# A helical minibinder against a Streptomycetaceae helix-turn-helix protein

The target was a helix-turn-helix domain-containing protein from Streptomycetaceae, possibly a single domain of it.

Target sequence: MPVNRNPTVRQRRLGRMLKDLRNQAGKTLAQAADELQCAESKMSRIEAAQSGVRALDLRVLLDFYGIKDQALHARLQELARHGRERGWWSQYEDTLKSAYADYIALEWDASDLYVVETGLIPGLLQTSAYTEAVIREQRPDKADDFEYVQEQVKVRGQRRQVFARSAPLRLWAILTESSLHHRVGGSHVMREQLDYLAAQAVETNIQVQVLPSAASINSALHGPFGILSFPEPAETDVVYADGLIDTVYYEEPAQVEIFTTLFRRLNSEALAVEESITRIRAAIQEMD

The starting design, a 92-residue minibinder: MNFEYFKEKIEKLAKKVKKELEEQAKRVKGKEEALEVIKKDFKRIENLLENPTPNVKWNLLFELKLIEKSPKEVSKELAEEARKIAEELRGS

Here is the predicted structure of the unmutated complex.
């Protein structure tokens, strides 16, 4: 089978962090390669996420860079592990697409998620029935395959475990008004979805705001996106945007800053939290 | 949340960060535009503390994150101070 795989976002983040730590320690690639007894080209490939790094080699590098923080050591070791081999999703290795497992691992690692939706309810806030309807619309070729649909609903629903762990994910969602009125699965399914959304919006780790139709057109032009933030200070934020074919990730700080600025603008144009919950409940009434 | 407690801590942090960035701008030619961006960010924090919204905790955590993750622009000590304030705020 082909061995040319694109590195995951987690692998690229490990490489970037290692490069930054090396530079902060004042070490050259040659010095790091000497410490590992490897070629400079291998050290370069490790930092570019084109080659993995063994747990022992990683420890050697971190000691060489003078890193005493054991939490940082543990975090970098965790980043070096393959994302599909961790967490609740590892039990689905045979059925889960590699790219989706990699996203789930990123989401699991995050402490905060800032999401903008422009036509759907955010995945983490979906009911099973709403999710089912979305899957059938996304895969009309599989819509009649009950077992496929139910397995996808089950897997997508298990992502909500990010809210059940000891340090629950903090989710800040901004939804366009059209997200409340797009009746995926029909009025009954949508009413149940909006009831669930309103119930979740009062949880201490979840904030939901509605962007009114009168808000700036610029937000509608940019489409949906999410910003993932992580507990480790050395880890930069990551932005994702679902494209027609695949998920696009923005990892460079300058790229991330563009989306951070956009999120801030959308927050300033969105209804306040209390008004947003009122608007959600008004949409429920309209379904009757 | 004890808003006055966090307001005082964040105002002190903002003052320290602003001073440090102004000193960096003196040492590095051509930093005037970056300094102006940073001044706007801190003005936003000040306005938020003076005119808090019901979701002020979420807005403060968002702005503190930017300080925590700016190692080239903020000393390690001040970024750590921001992180500690954010941890306290999350638990409040």
């Amino acid at each position: 089978m082909p061995v040319n795989r694109n590195p995951t976002v987690r692998q690229r983040r490990l490489g970037r962090m290692l490069k930054d730590l090396r530079n902060q320690a004042g070490k050259t690639l040659a010095q790091a390669a000497d410490e590992l007894q490897c070629a400079e080209s291998k050290m370069s490939r490790i930092e570019a996420a084109q080659s993995g790094v063994r747990a022992l080699d990683l420890r050697v590098l971190l000691d060489f860079y003078g890193i005493k923080d054991q939490a940082l050591h543990a975090r970098l070791q965790e980043l070096a592990r393959h994302g599909r081999e961790r967490g609740w999703w590892s039990q689905y290795e045979d059925t889960l697409k590699s790219a989706y497992a990699d996203y789930i691992a990123l989401e699991w690692d995050a402490s905060d998620l800032y999401v903008v939706e422009t036509g759907l309810i955010p995945g983490l806030l979906q009911t099973s029935a709403y999710t089912e309807a979305v899957i059938r619309e996304q895969r009309p070729d599989k819509a009649d395959d009950f077992e496929y649909v139910q397995e996808q609903v089950k897997v997508r629903g298990q992502r909500r475990q990010v809210f059940a762990r000891s340090a629950p994910l903090r989710l800040w969602a901004i939804l366009t008004e059209s997200s409340l009125h797009h009746r995926v699965g029909g009025s009954h399914v949508m009413r149940e979805q909006l009831d669930y959304l309103a119930a979740q919006a009062v949880e201490t780790n979840i904030q939901v705001q509605v962007l009114p139709s009168a808000a700036s057109i610029n937000s509608a032009l940019h489409g949906p996106f999410g910003i993932l933030s992580f507990p480790e200070p050395a880890e930069t934020d990551v932005v994702y945007a679902d494209g027609l074919i695949d998920t696009v990730y923005y990892e460079e700080p300058a790229q991330v800053e563009i989306f951070t600025t956009l999120f801030r603008r959308l927050n300033s144009e969105a209804l306040a939290v209390e008004e947003s919950i009122t608007r959600i409940r008004a949409a429920i009434q309209e379904m009757d | 949340m004890n808003f006055e407690y966090f307001k005082e801590k964040i105002e002190k942090l903002a003052k320290k960060v602003k001073k440090e960035l102004e000193e960096q701008a003196k040492r590095v030619k051509g930093k005037e535009e970056a300094l102006e961006v940073i001044k706007k960010d801190f003005k936003r924090i000040e306005n938020l503390l003076e005119n808090p919204t019901p979701n002020v905790k979420w807005n403060l955590l968002f702005e503190l994150k930017l300080i925590e993750k700016s190692p080239k622009e903020v000393s390690k000590e001040l970024a750590e101070e921001a992180r500690k304030i954010a941890e306290e705020l999350r638990g409040s």

Every structure and outcome here was computed, and none rests on a binding measurement.

The binder met the target mainly through its third helix. Its W58 lay against the target's R170, L171, W172 and N205 to Q207, while its F62 rested on Y114, W172, T260 and F263. Among the binder's polar residues, N59 hydrogen-bonded to N267, E63 paired with R264, K65 paired with D237, and K69 reached the backbone of the target loop from F230 to E235. Each step was made on the current lead, the best design up to that point, and compared with it.

## 1. E73A

Swapping E73 for alanine in helix 3 was predicted to be very harmful. Neither side chain made a lasting contact with the target, so the interface did not explain the loss. The starting design was kept.

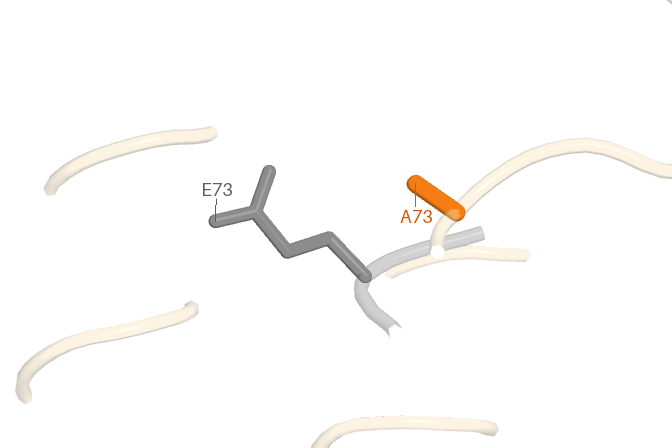
Binder swap E73A, with the old side chain gray and the new one orange; target residues, blue in these close-ups, are too distant to appear here. These views use one predicted model apiece and draw its polar contacts as dashes; the text counts only contacts that most of the models share.

## 2. F62H

With F62H, computed binding went down sharply. The phenylalanine had sat among the target's Y114, W172, T260 and F263, whereas the histidine variant could not be placed reliably. A smaller, more polar ring probably suited this largely aromatic patch poorly.

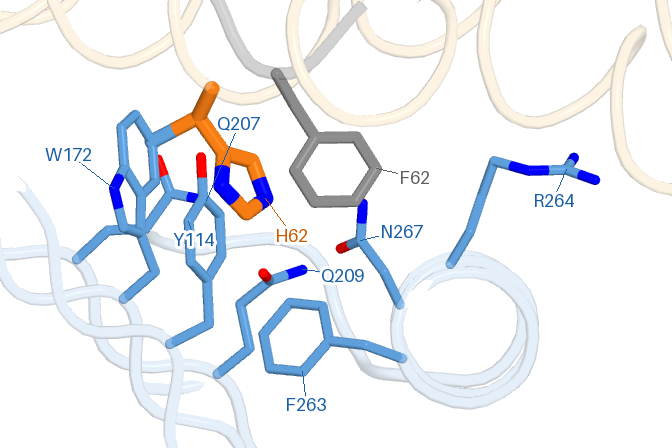
Binder swap F62H beside target Y114, W172, F263 and R264.

## 3. E68N

E68N ranked worse than the starting design. Both glutamate and asparagine only grazed the target's P233. The swap removed a negative charge from helix 3, but no altered contact accounted for the result.

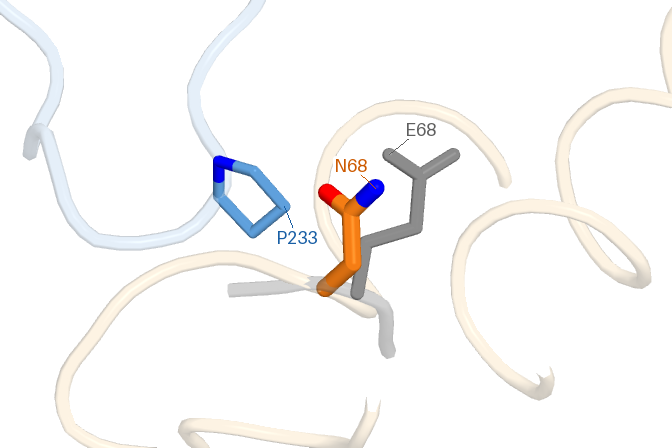
Binder swap E68N near target P233.

## 4. E63D

For E63D, the predicted effect was strongly negative. The glutamate had formed a salt bridge with the target's R264, and with aspartate the binding mode became uncertain. Aspartate keeps the charge but is one methylene shorter and less comfortable in a helix, so reach or helix stability may have suffered.

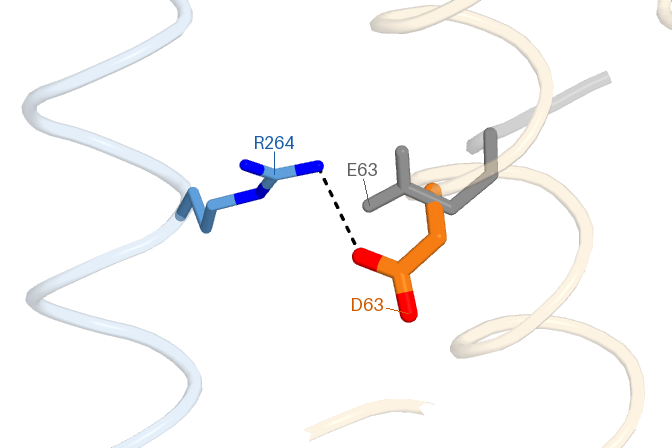
Binder swap E63D with target R264.

## 5. K65R

Predicted binding was stronger after K65R, and this became the current lead. Like the lysine, the arginine lay against the target's Y114 and formed a salt bridge with D237. Since the partners were unchanged, any explanation is an inference: a flat guanidinium group may have fitted better between an aromatic ring and a carboxylate.

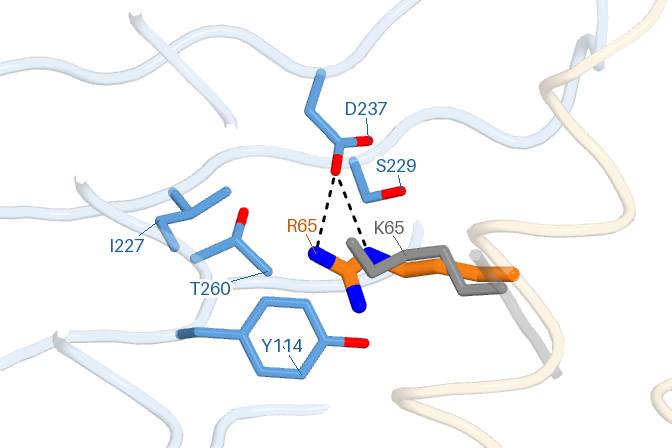
Binder swap K65R near target Y114, S229 and D237.

## 6. N59G, R65L and E68Y

Together, N59G, R65L and E68Y ranked far worse than the current lead. No dependable placement emerged for the binder. The swaps removed the side chains that had bonded to the target's N267 and D237, put a flexible glycine into helix 3, and added a bulky ring where E68 had skimmed P233. The blame could not be assigned to any one of them.

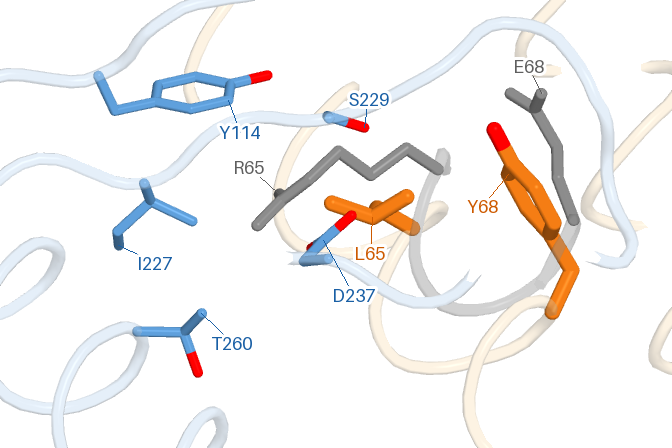
Binder swaps R65L and E68Y, with target Y114, S229 and D237.

## 7. W58Y

W58Y weakened predicted binding greatly. The tryptophan had covered a broad surface, including the target's R170, W172 and Q207. The tyrosine touched only T204, and the binder adopted a different pose. In this sequence, the smaller ring apparently could not hold the original arrangement.

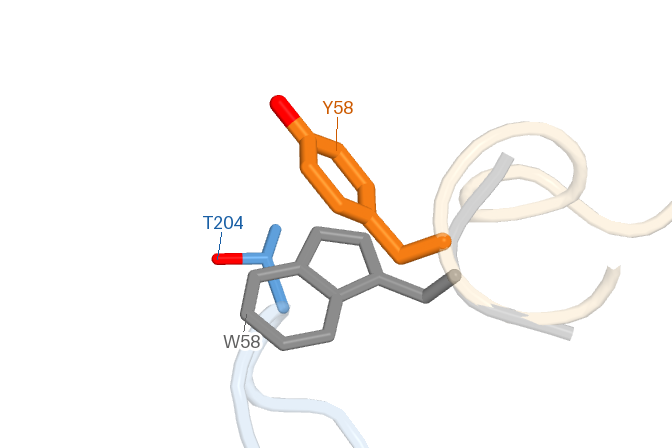
Binder swap W58Y near target T204, with the old binder laid onto the new pose.

## 8. L66Y

Computed binding fell steeply with L66Y. The leucine in helix 3 had only brushed the target's D237 and R264, while the tyrosine made a hydrogen bond to E257. That bond evidently did not pay for the swap, perhaps because the larger ring was awkward to accommodate.

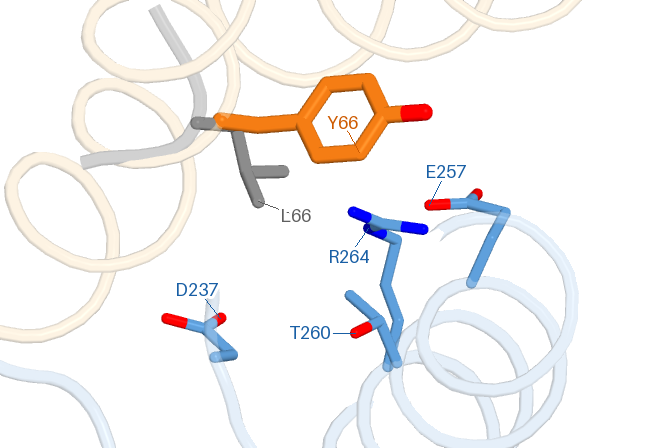
Binder swap L66Y among target D237, E257, T260 and R264.

## 9. K31L, V37K and W58Y

The combination of K31L, V37K and W58Y was predicted to be helpful, and all three were carried forward. Positions 31 and 37, in helix 2, had no persistent target contact before or after. The pose shifted, with Y58 lying against the target's W172, Q207 and A272 to E274, and hydrogen-bonding to E274.

The binder's K57 also paired with E274, and its N55 bonded to the backbone of N267 and A270. In exchange, R65 left the target's Y114 and D237, and K69 lost its bond to E232.

Because W58Y alone had ranked far worse, one or both helix 2 swaps evidently changed how the tyrosine was tolerated, though the contacts did not show how.

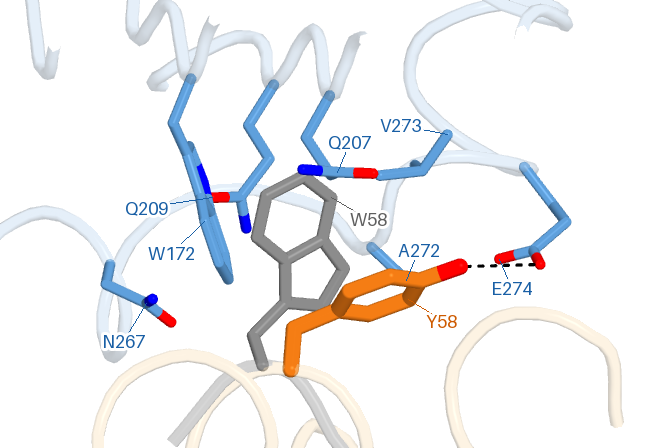
Binder swap W58Y with target W172, Q207 and A272 to E274, the old binder laid onto the new pose.

## 10. K69E

The charge reversal K69E had a large negative predicted effect. The lysine had bonded to the backbone of the target's F230 and E235 and paired with D237. Glutamate instead bonded to Y114 and S229 and paired with R170, but it sat close to the acidic D112 and D237. The binder's K57 also lost its bridge to E274. A site of backbone carbonyls and carboxylates probably favored a positively charged donor.

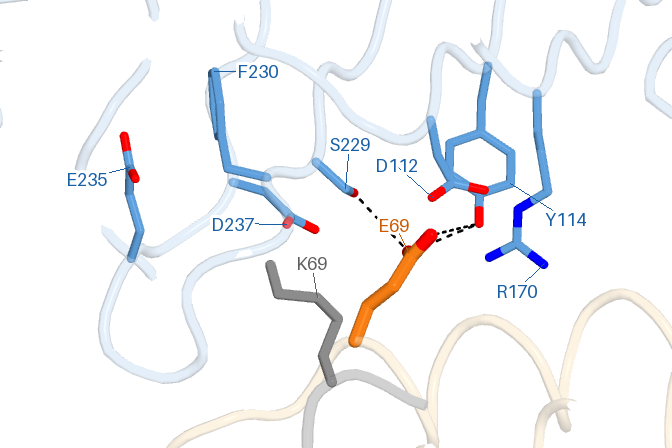
Binder swap K69E among target D112, Y114, R170, F230, E235 and D237.

## 11. R44G, E68D and R90Q

Predicted binding was much weaker with R44G, E68D and R90Q. Glycine in helix 2 relieved a like-charge approach to the target's R264 but gave up packing against it. D68 preserved the salt bridge that E68 by then made with R170.

In helix 4, R90 had bonded to the target's Q207 and the backbone of E203 and I206, whereas glutamine reached only the T204 backbone. The binder's D41 gained a bridge to R264, while its K57 and L61 lost their hold on E274 and Q207. Losing the R90 network was a plausible cost, although this step did not isolate it.

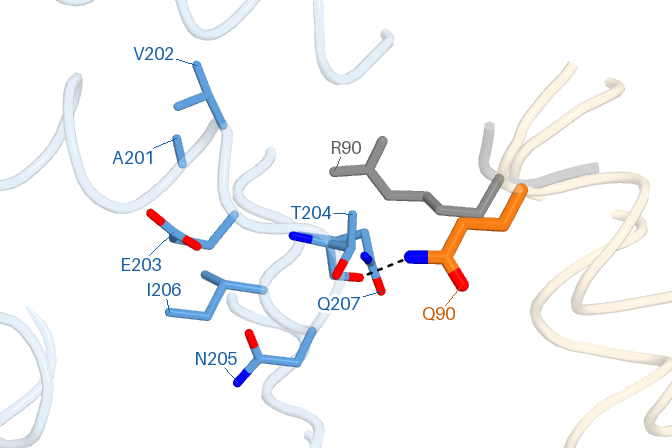
Binder swap R90Q beside target residues A201 to Q207.

## 12. R44F, F62W and K69Q

The variant carrying R44F, F62W and K69Q ranked far below the current lead. Its position on the target was too uncertain to read new contacts. It replaced the arginine beside the target's R264, enlarged the ring facing W172 and F263, and neutralized the partner of D237. Crowding or the lost salt bridge could each have contributed.

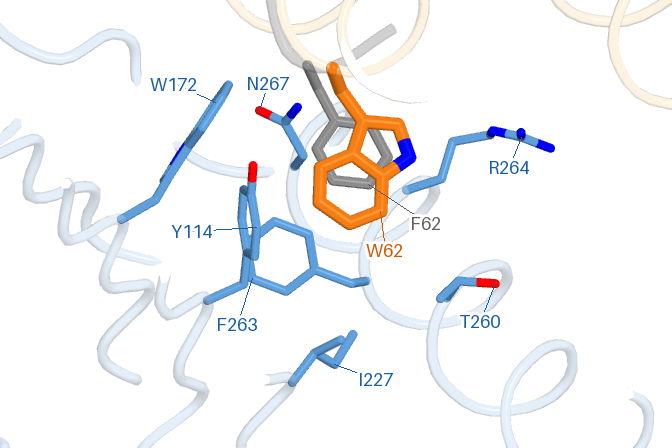
Binder swap F62W with target Y114, W172, F263 and R264.

## 13. Y58R

Y58R was predicted to be strongly harmful. Arginine still touched the target's W172 and Q207 and made hydrogen bonds to Q207 and the T204 backbone, but it abandoned A272 to E274. As the pose shifted, the binder's N55 and K57 lost their bonds to that region, and R65 returned to Y114 and D237. The tyrosine had probably helped seat this end of helix 3.

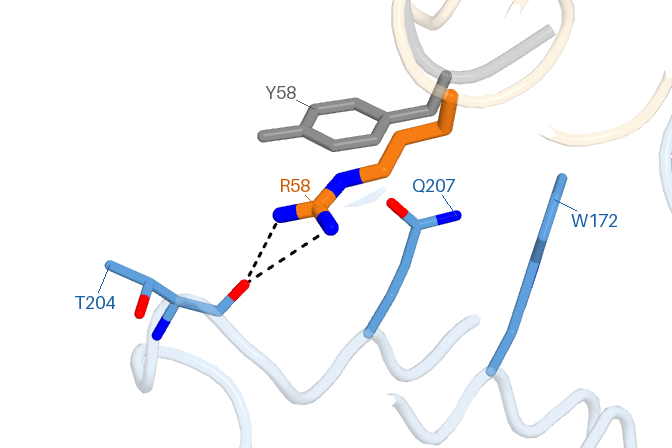
Binder swap Y58R with target W172, T204 and Q207, the old binder laid onto the new pose.

## 14. K57V

After K57V, computed binding went down. Valine could not replace the salt bridge to the target's E274 and made no stable contact. The pose moved: the binder's N55 traded its backbone partners N267 and A270 for V273, Y58 left A272, and R65 regained Y114. The charge pair seemed to help hold the binder in register.

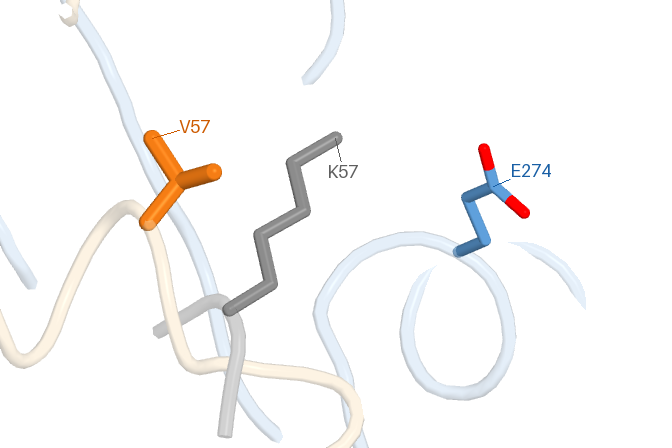
Binder swap K57V with target E274.

## 15. F62L

F62L ranked much worse. Leucine kept the phenylalanine's contacts with the target's W172, F263 and R264 but no longer reached Y114. The binder's K57 and Y58 lost their bonds to E274, while R65 found S111, D112 and S229. Taken with the histidine result, this suggested that the patch needed both the size and the nonpolar face of a phenyl ring.

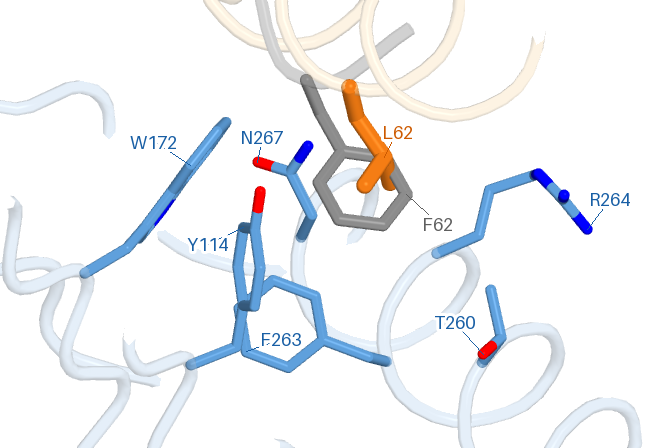
Binder swap F62L among target Y114, W172, F263 and R264.

## 16. P71V

With P71V, computed binding went up, and the swap was kept. Proline had just grazed the target's P233, and valine made no regular contact. The gains lay nearby: the binder's K72 bonded to the P231 backbone, E73 settled against P233, and K76 paired with the target's D69. Removing the proline may have let the end of helix 3 adjust toward the target.

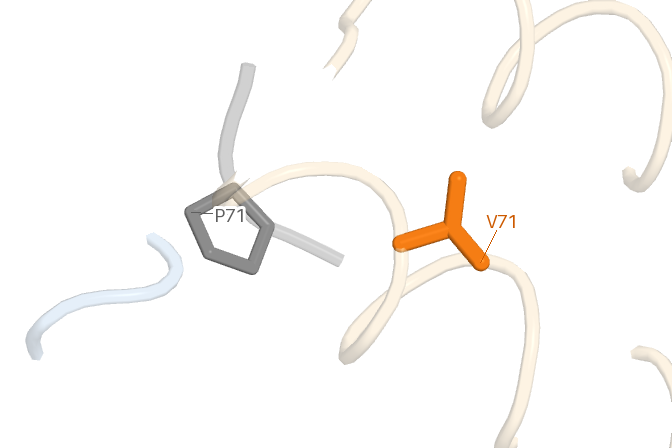
Binder swap P71V, with the old binder laid onto the new pose and no target residue close enough to draw.

## The final design

The best design came from step 16 and carried K31L, V37K, W58Y, K65R and P71V. It ranked far better than the start, and its interface was predicted with confidence.

Final sequence: MNFEYFKEKIEKLAKKVKKELEEQAKRVKGLEEALEKIKKDFKRIENLLENPTPNVKYNLLFELRLIEKSVKEVSKELAEEARKIAEELRGS

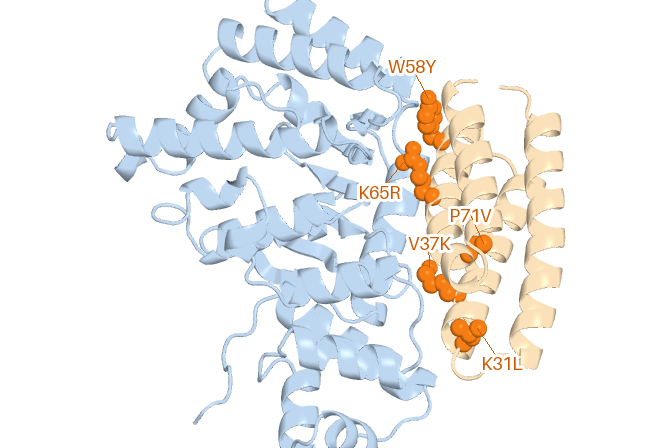
The final complex, with the target pale blue, the binder pale orange and side chains that differ from the start as orange spheres.

## What this target wants from a binder

The predictions favor a helix with an aromatic center. Phenylalanine at binder position 62 suited the target's Y114, W172 and F263, with L61 alongside on W172 and Q207. Tyrosine at 58 linked W172 to E274, but was favored over tryptophan only in company with L31 and K37.

Around that center, they favor long charged side chains on the binder: K57 for the target's E274, E63 for R264, and K69 for D237 and the neighboring loop backbone. E68 facing R170 and R90 bonding around E203 to Q207 completed the rim, though their contacts were less cleanly tested. Arginine was preferred to lysine at 65 in the original pose, but ended up beside the like-charged R170. Valine was preferred to proline at 71, apparently through its neighbors.

The predictions argue against histidine or leucine at binder position 62, arginine at 58, valine at 57, aspartate at 63, tyrosine at 66, asparagine at 68 and a negative charge at 69. They also caution against treating residues without target contacts as free to change, since E73A carried a large predicted cost.